Mutations in a minibinder against a plant bis(5'-adenosyl)-triphosphatase

The starting design is an 80-residue minibinder that lays its first and fourth helices against a green plant bis(5'-adenosyl)-triphosphatase. All structures and outcomes here are computed, not measured in an assay.

Target sequence: MTQMEAEHYKFGPYKIDPSEVFFSTKFSYALVNLRPLVPGNFIHVLVCPRRGVKRFVDLTADETSDLWCVAQKIGGQLESYHNASSLTFAIQDGPQAGQTVPHVHIHIMPRKSGDFERNDEIYDALDKKEKELKQSLDLDKERKDRTPDEMSQEAAEYRKLFM

Starting design: GISFEEYDKFLDELYDLLTELYEENTEDTKNRIYELFKKYGFSVEAAEKLIENFEENMGKSSKPQAMVDASFELMAAANQ

The two are predicted to dock like this:
Amino acid sequence: MTQMEAEHYKFGPYKIDPSEVFFSTKFSYALVNLRPLVPGNFIHVLVCPRRGVKRFVDLTADETSDLWCVAQKIGGQLESYHNASSLTFAIQDGPQAGQTVPHVHIHIMPRKSGDFERNDEIYDALDKKEKELKQSLDLDKERKDRTPDEMSQEAAEYRKLFM
Amino acid sequence: GISFEEYDKFLDELYDLLTELYEENTEDTKNRIYELFKKYGFSVEAAEKLIENFEENMGKSSKPQAMVDASFELMAAANQ
């Protein structure tokens, strides 16, 4: 037995290596940003159901409750860790809302005074991150030279926060 | 350590036992949680901590919140 077939999380048509996940429950998992951000001004993690559900309205009650309780817990921990004073939680559900990967995901972003010149710039940043998310996953799927070391390190740091 | 597949299976089994404990808090269910932890190589202390926190949360929190908090305790134990 030599293949690493079953040890991954599902994210639409993509496979997420467990080393990039920093928290999980029976129904949900939390993922570091697949494209690292510069620390300090814009921190971004994702919370996803384990099941490949494309749209929020198709989640079961247990999945919905677990997903948001995970988001709540992680949001609080990240806000404290990053010395933030607010949180933005966002779902871009469906292609017309900006969803690029067909899998429900909550963006969690700790917020600080002055992190954007105008508060509404966060929505442009979210749209950009959605496009980058798909691009990054497509590149990883096709290239061998992508290293998960920085993502694995970031996930390891976040795991320590929830201890 | 524990592989992802083993950890994922452990989460499924633990969820079922915590659901039973949430519905009816019995010593039999607690003992089965201890045996589950032992089966997957976790310490008795990790199981004690998880059960203690879960029991406290059963009186304060919704079931989904108590389950998420239990998973948090499990992740802390798994990282040791």

On binder helix 1, F4, L11 and Y15 provide packing, while D8 and D16 form salt bridges with target R50 and K26. On helix 4, S71, F72 and M75 gather around target F23, V68 rests on target C69 and V70, and D69 pairs with target K73.

The first mutant changes F to D at position 4, Y to F at 15 and N to D at 79. F4 touches target E7, Y9 and P18, Y15 target K26 and F27, and N79 target M163. Predicted affinity falls sharply. No reliable pose emerges, possibly because aspartate replaces a ring with negative charge near target E7.

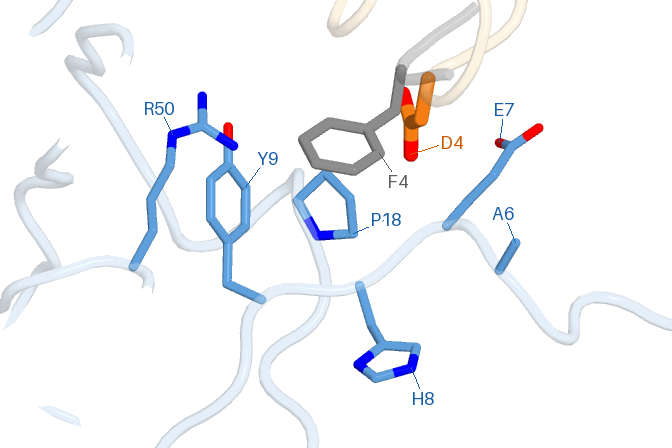
F to D at position 4, overlaid on the earlier pose near target E7, Y9 and P18, with the old side chain gray, the new orange and the target blue. Dashes in these pictures mark polar contacts in a single prediction; the text goes by what most predictions agree on, which may be fewer bonds.

The second mutant changes F to E at position 4, beside target Y9 and P18, and A to V at 76, against target M163. With these applied, binding is expected to be greatly reduced. Placement is uncertain, and an acid at position 4 is again a plausible cause.

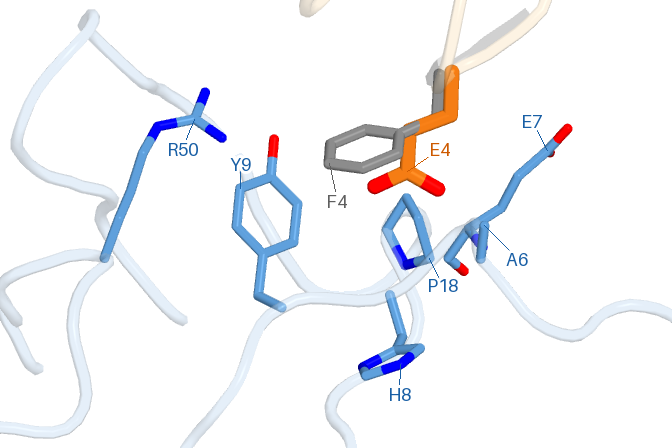
F to E at position 4, overlaid near target E7, Y9 and P18.

Next come Y to F at positions 7 and 15 and D to L at 69. Y7 grazes target S24, Y15 lies on target K26 and F27, and D69 pairs with target K73. This variant is predicted to engage far less strongly than the starting design. It has no dependable pose, but all three mutations remove polar groups that may matter.

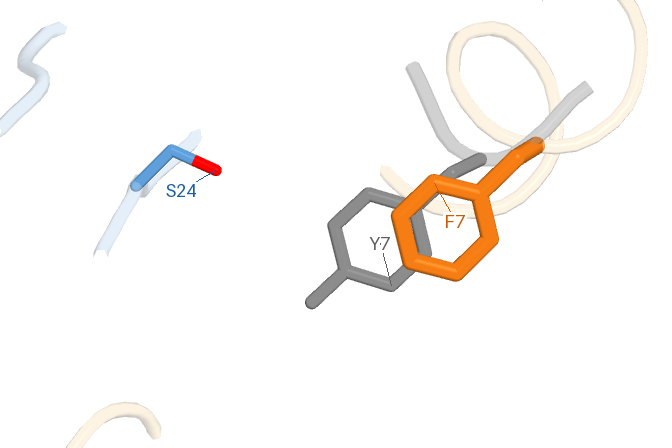
Y to F at position 7, overlaid near target S24.

The fourth mutant changes D to E at position 8, Y to E at 15 and A to M at 76. The original residues meet target R50, K26 and F27, and M163, respectively. The computed effect on binding is strongly unfavorable. The pose is unresolved, though lost ring packing at position 15 could contribute.

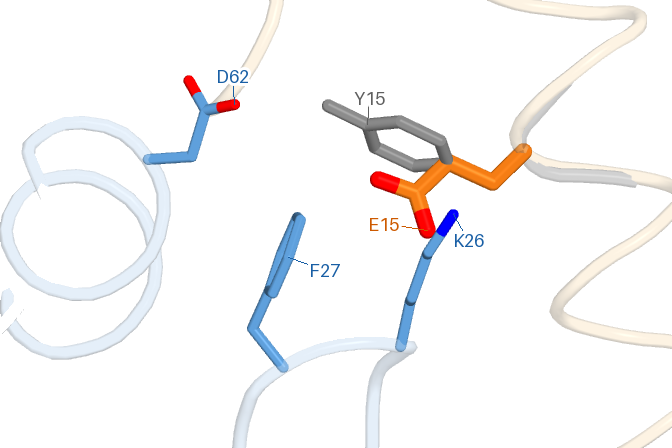
Y to E at position 15, overlaid near target K26 and F27.

The fifth changes F to M at position 4, by target Y9 and P18, and F to E at 72, which contacts target F23, K73 and F162. Modelled affinity drops steeply. No clear pose results; placing a carboxylate among the target's aromatic rings is probably costly.

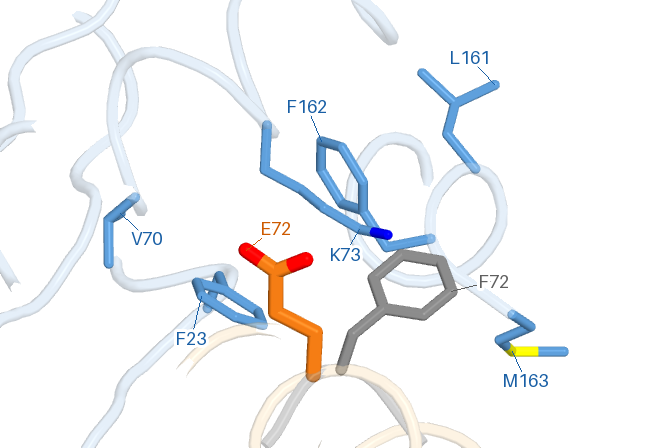
F to E at position 72, overlaid near target F23, K73 and F162.

The sixth changes E to T at position 5, near the like charge of target E7, and P to D at 64, against target S65. With both applied, predicted binding is much reduced. The binder cannot be placed reliably, and the contacts offer no clear explanation.

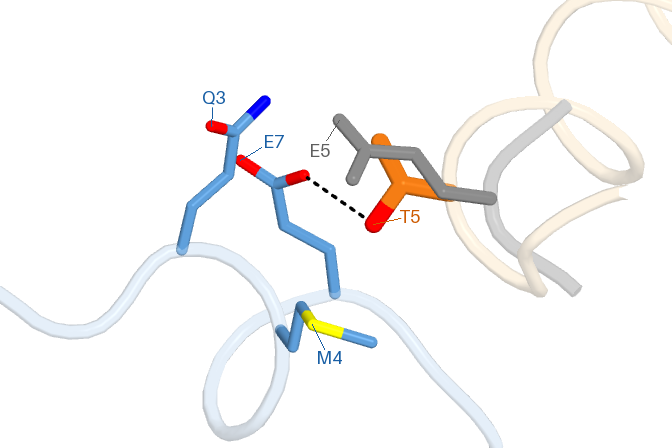
E to T at position 5, with target Q3, M4 and E7.

The seventh combines F to D at position 4, beside target E7, Y9 and P18, with A to V at 76, beside target M163. The variant is expected to engage far more weakly than the starting design. Its pose is undefined, and although losing F4 is a recurring suspect, neither mutation is tested alone.

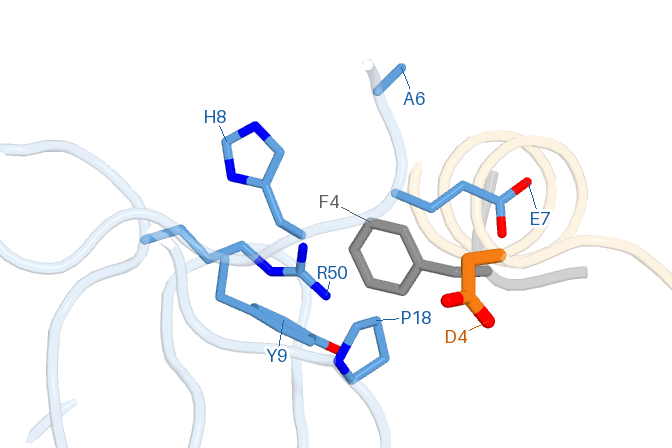
F to D at position 4, overlaid near target E7, Y9 and P18.

The eighth changes D to N at position 8, the salt bridge partner of target R50, and D to M at 12, which only brushes target K26. The predicted effect on binding is favorable, and this becomes the working design. N8 hydrogen bonds to target R50, M12 lies against target K26 and R50, and binder M75 gains contact with target F162. Methionine may cover the hydrocarbon stems of the two basic residues while asparagine preserves a polar link.

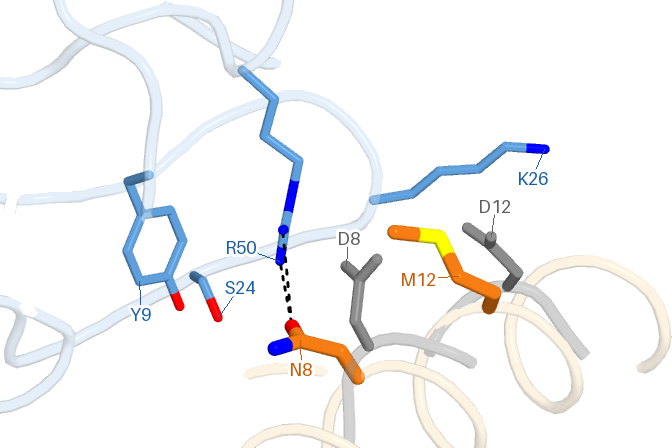
D to N at position 8 and D to M at 12, with target K26 and R50.

The ninth changes F to D at position 4, on target Y9 and P18, and M to E at 12, on target K26 and R50. Computed affinity is far below that of the working design. No trustworthy pose remains, suggesting that any attraction between glutamate and the basic pair cannot replace two hydrophobic side chains.

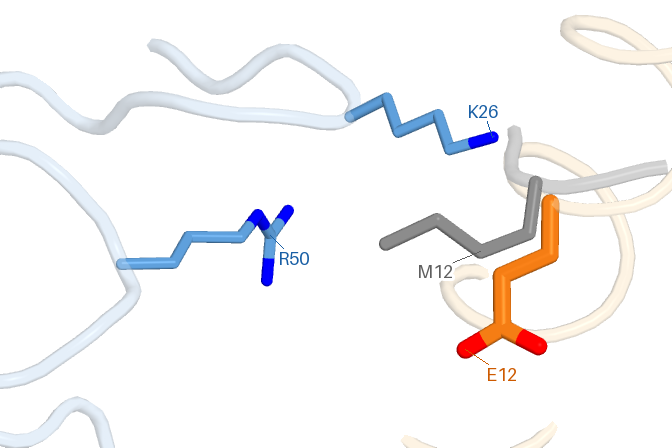
M to E at position 12, overlaid near target K26 and R50.

The tenth changes L to I at position 11, Q to M at 65 and S to M at 71. L11 touches target T25, Q65 now only skims target C69 and Q72, and S71 meets target F23. With these applied, predicted binding is enhanced, and all three join the working design. I11 adds target S24, M65 rests on target C69 and K73, and M71 spans target F23 and T25. Binder V68 and F72 also gain target K73 and I74, respectively. Fuller nonpolar packing is the likely reason, with no single mutation separable.

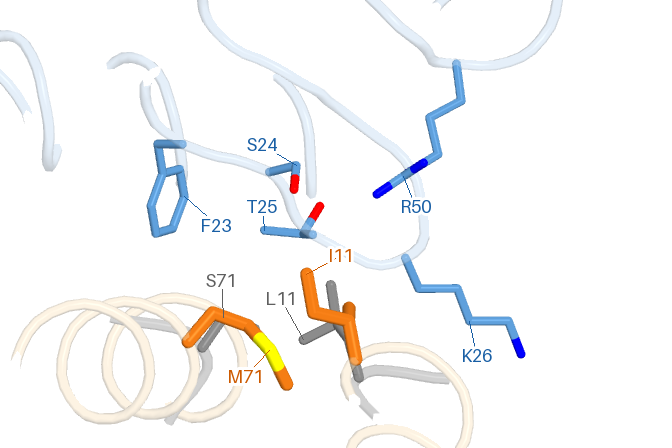
L to I at position 11 and S to M at 71, with target F23, S24 and T25.

The eleventh changes D to N at position 69, paired with target K73, and F to T at 72, against target F23, K73 and I74. Predicted affinity is sharply down. The pose is uncertain; threonine may be too small to fill the space the ring leaves.

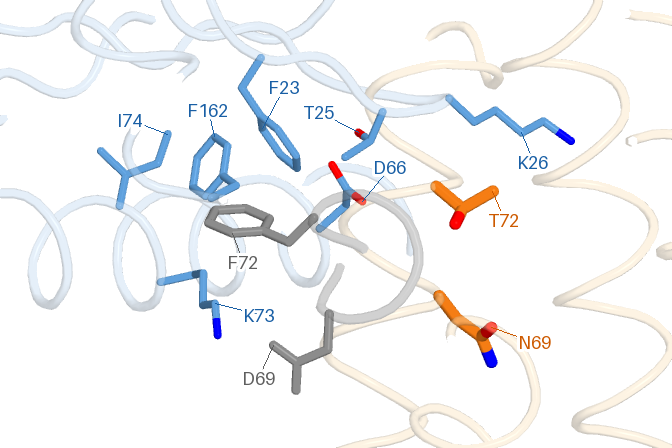
F to T at position 72 and D to N at 69, overlaid near target F23, K73 and I74.

The twelfth changes F to M at position 4, on target E7, Y9 and P18, and D to W at 69, opposite target K73. The modelled effect on binding is highly unfavorable. M4 keeps only target P18, and W69 leans on target K73 without a salt bridge. Reduced packing and the lost polar partner could both matter.

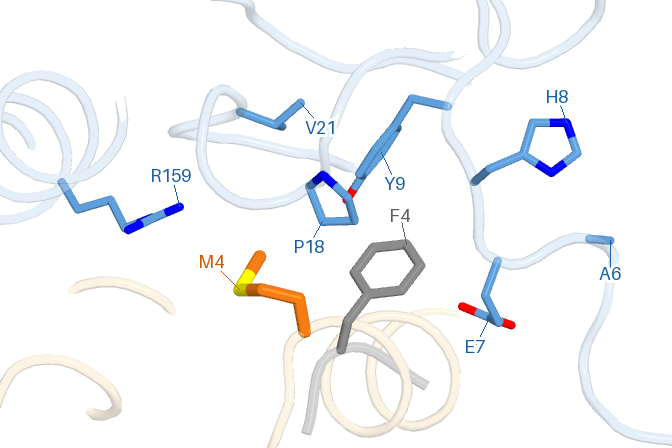
F to M at position 4, with target E7, Y9 and P18.

The thirteenth changes Y to Q at position 15, M to S at 65 and D to S at 69. Y15 covers target K26 and F27, M65 covers target C69 and K73, and D69 pairs with that lysine. Expected affinity falls substantially. Q15 touches target T25 and K26 and hydrogen bonds to the K26 backbone, but loses F27. Both serines make scant contact, and binder N79 leaves target M163. The new hydrogen bond apparently cannot offset these losses.

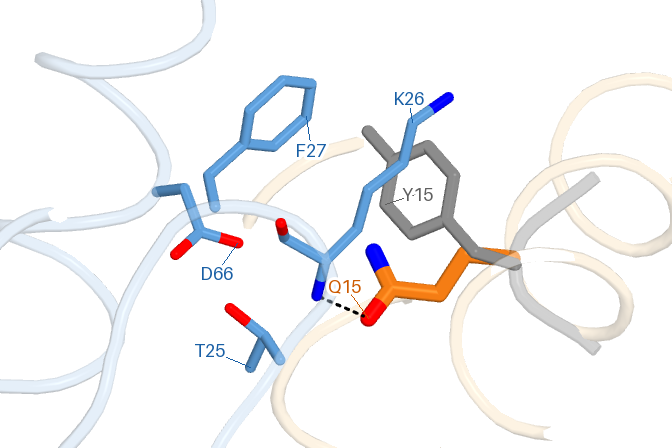
Y to Q at position 15, with target T25, K26 and F27.

The fourteenth changes F to M at position 10, which has no persistent target contact, and D to N at 69, the partner of target K73. With both applied, predicted binding improves, and both are carried forward. N69 hydrogen bonds to target K73, while M10 still lacks steady contact, so the contacts do not explain the gain. The result does suggest that losing F72 was the main liability in the eleventh mutant.

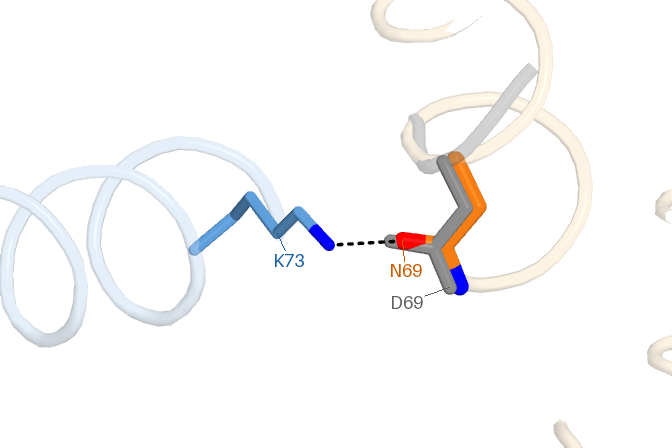
D to N at position 69, with target K73.

The fifteenth changes F to R at position 4, I to R at 11 and M to G at 71. F4 now sits on target P18, S19 and R159, I11 on target S24 and T25, and M71 on target F23 and T25. The variant is predicted to engage far less strongly than the working design. It finds no convincing pose, plausibly because three hydrophobic side chains are lost and glycine can destabilize a helix.

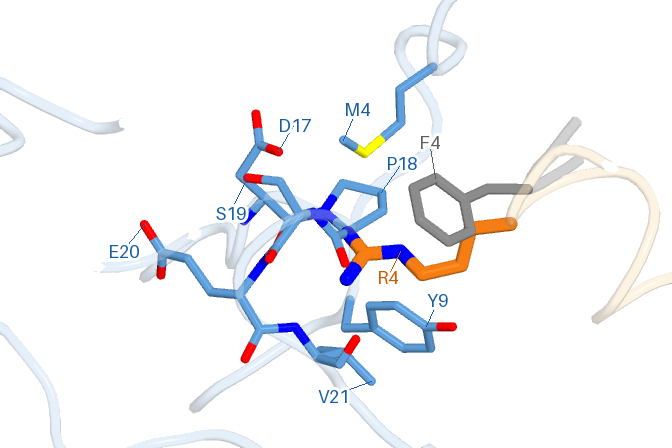
F to R at position 4, overlaid near target Y9, P18 and S19.

The sixteenth changes F to W at position 4, on target P18, S19 and R159, and E to H at 5, which just reaches target E7. The computed effect on binding is about neutral, and the working design stays unchanged. W4 keeps target P18 and R159, while H5 contacts the target's E5 and E7 and hydrogen bonds to the latter. Another aromatic ring seems tolerable, although the two mutations may offset each other.

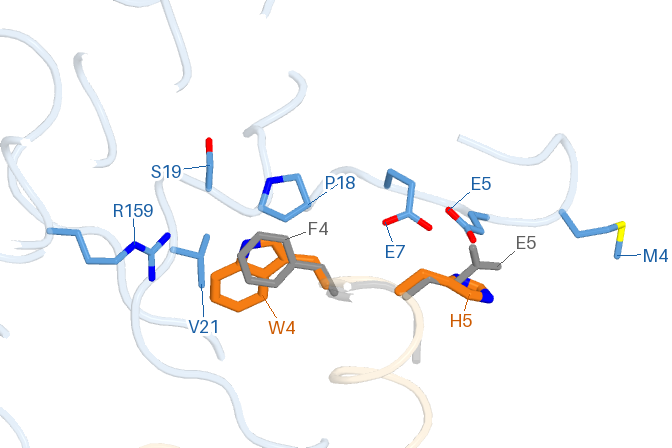
F to W at position 4 and E to H at 5, with target E5, E7, P18 and R159.

The best design overall is the fourteenth mutant, predicted to bind far better than the start. It carries N8, M10, I11, M12, M65, N69 and M71.

Final design: GISFEEYNKMIMELYDLLTELYEENTEDTKNRIYELFKKYGFSVEAAEKLIENFEENMGKSSKPMAMVNAMFELMAAANQ

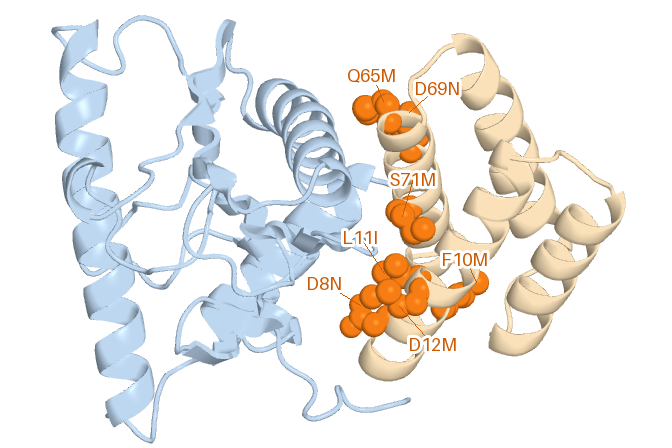
The final complex, with the target pale blue, the binder pale orange and side chains that differ from the start as orange spheres.

For this target, the predictions favor broad hydrophobic packing by two helices. On binder helix 4, that means an aromatic F72 with nonpolar V68, M71 and M75 around target F23, plus a long nonpolar side chain at 65 over target C69 and K73. On helix 1, it means aromatic rings at 4, on target P18, and at 15, on target K26 and F27, with nonpolar residues at 11 and 12. Neutral amides at binder positions 8 and 69 can partner target R50 and K73, while binder D16, never varied, keeps its salt bridge to target K26. Every mutant combines mutations, so these preferences are inferences, but the predictions argue against charged residues at 4, non-aromatic replacements at 4, 15 or 72, and very short side chains at 65, 69 or 71.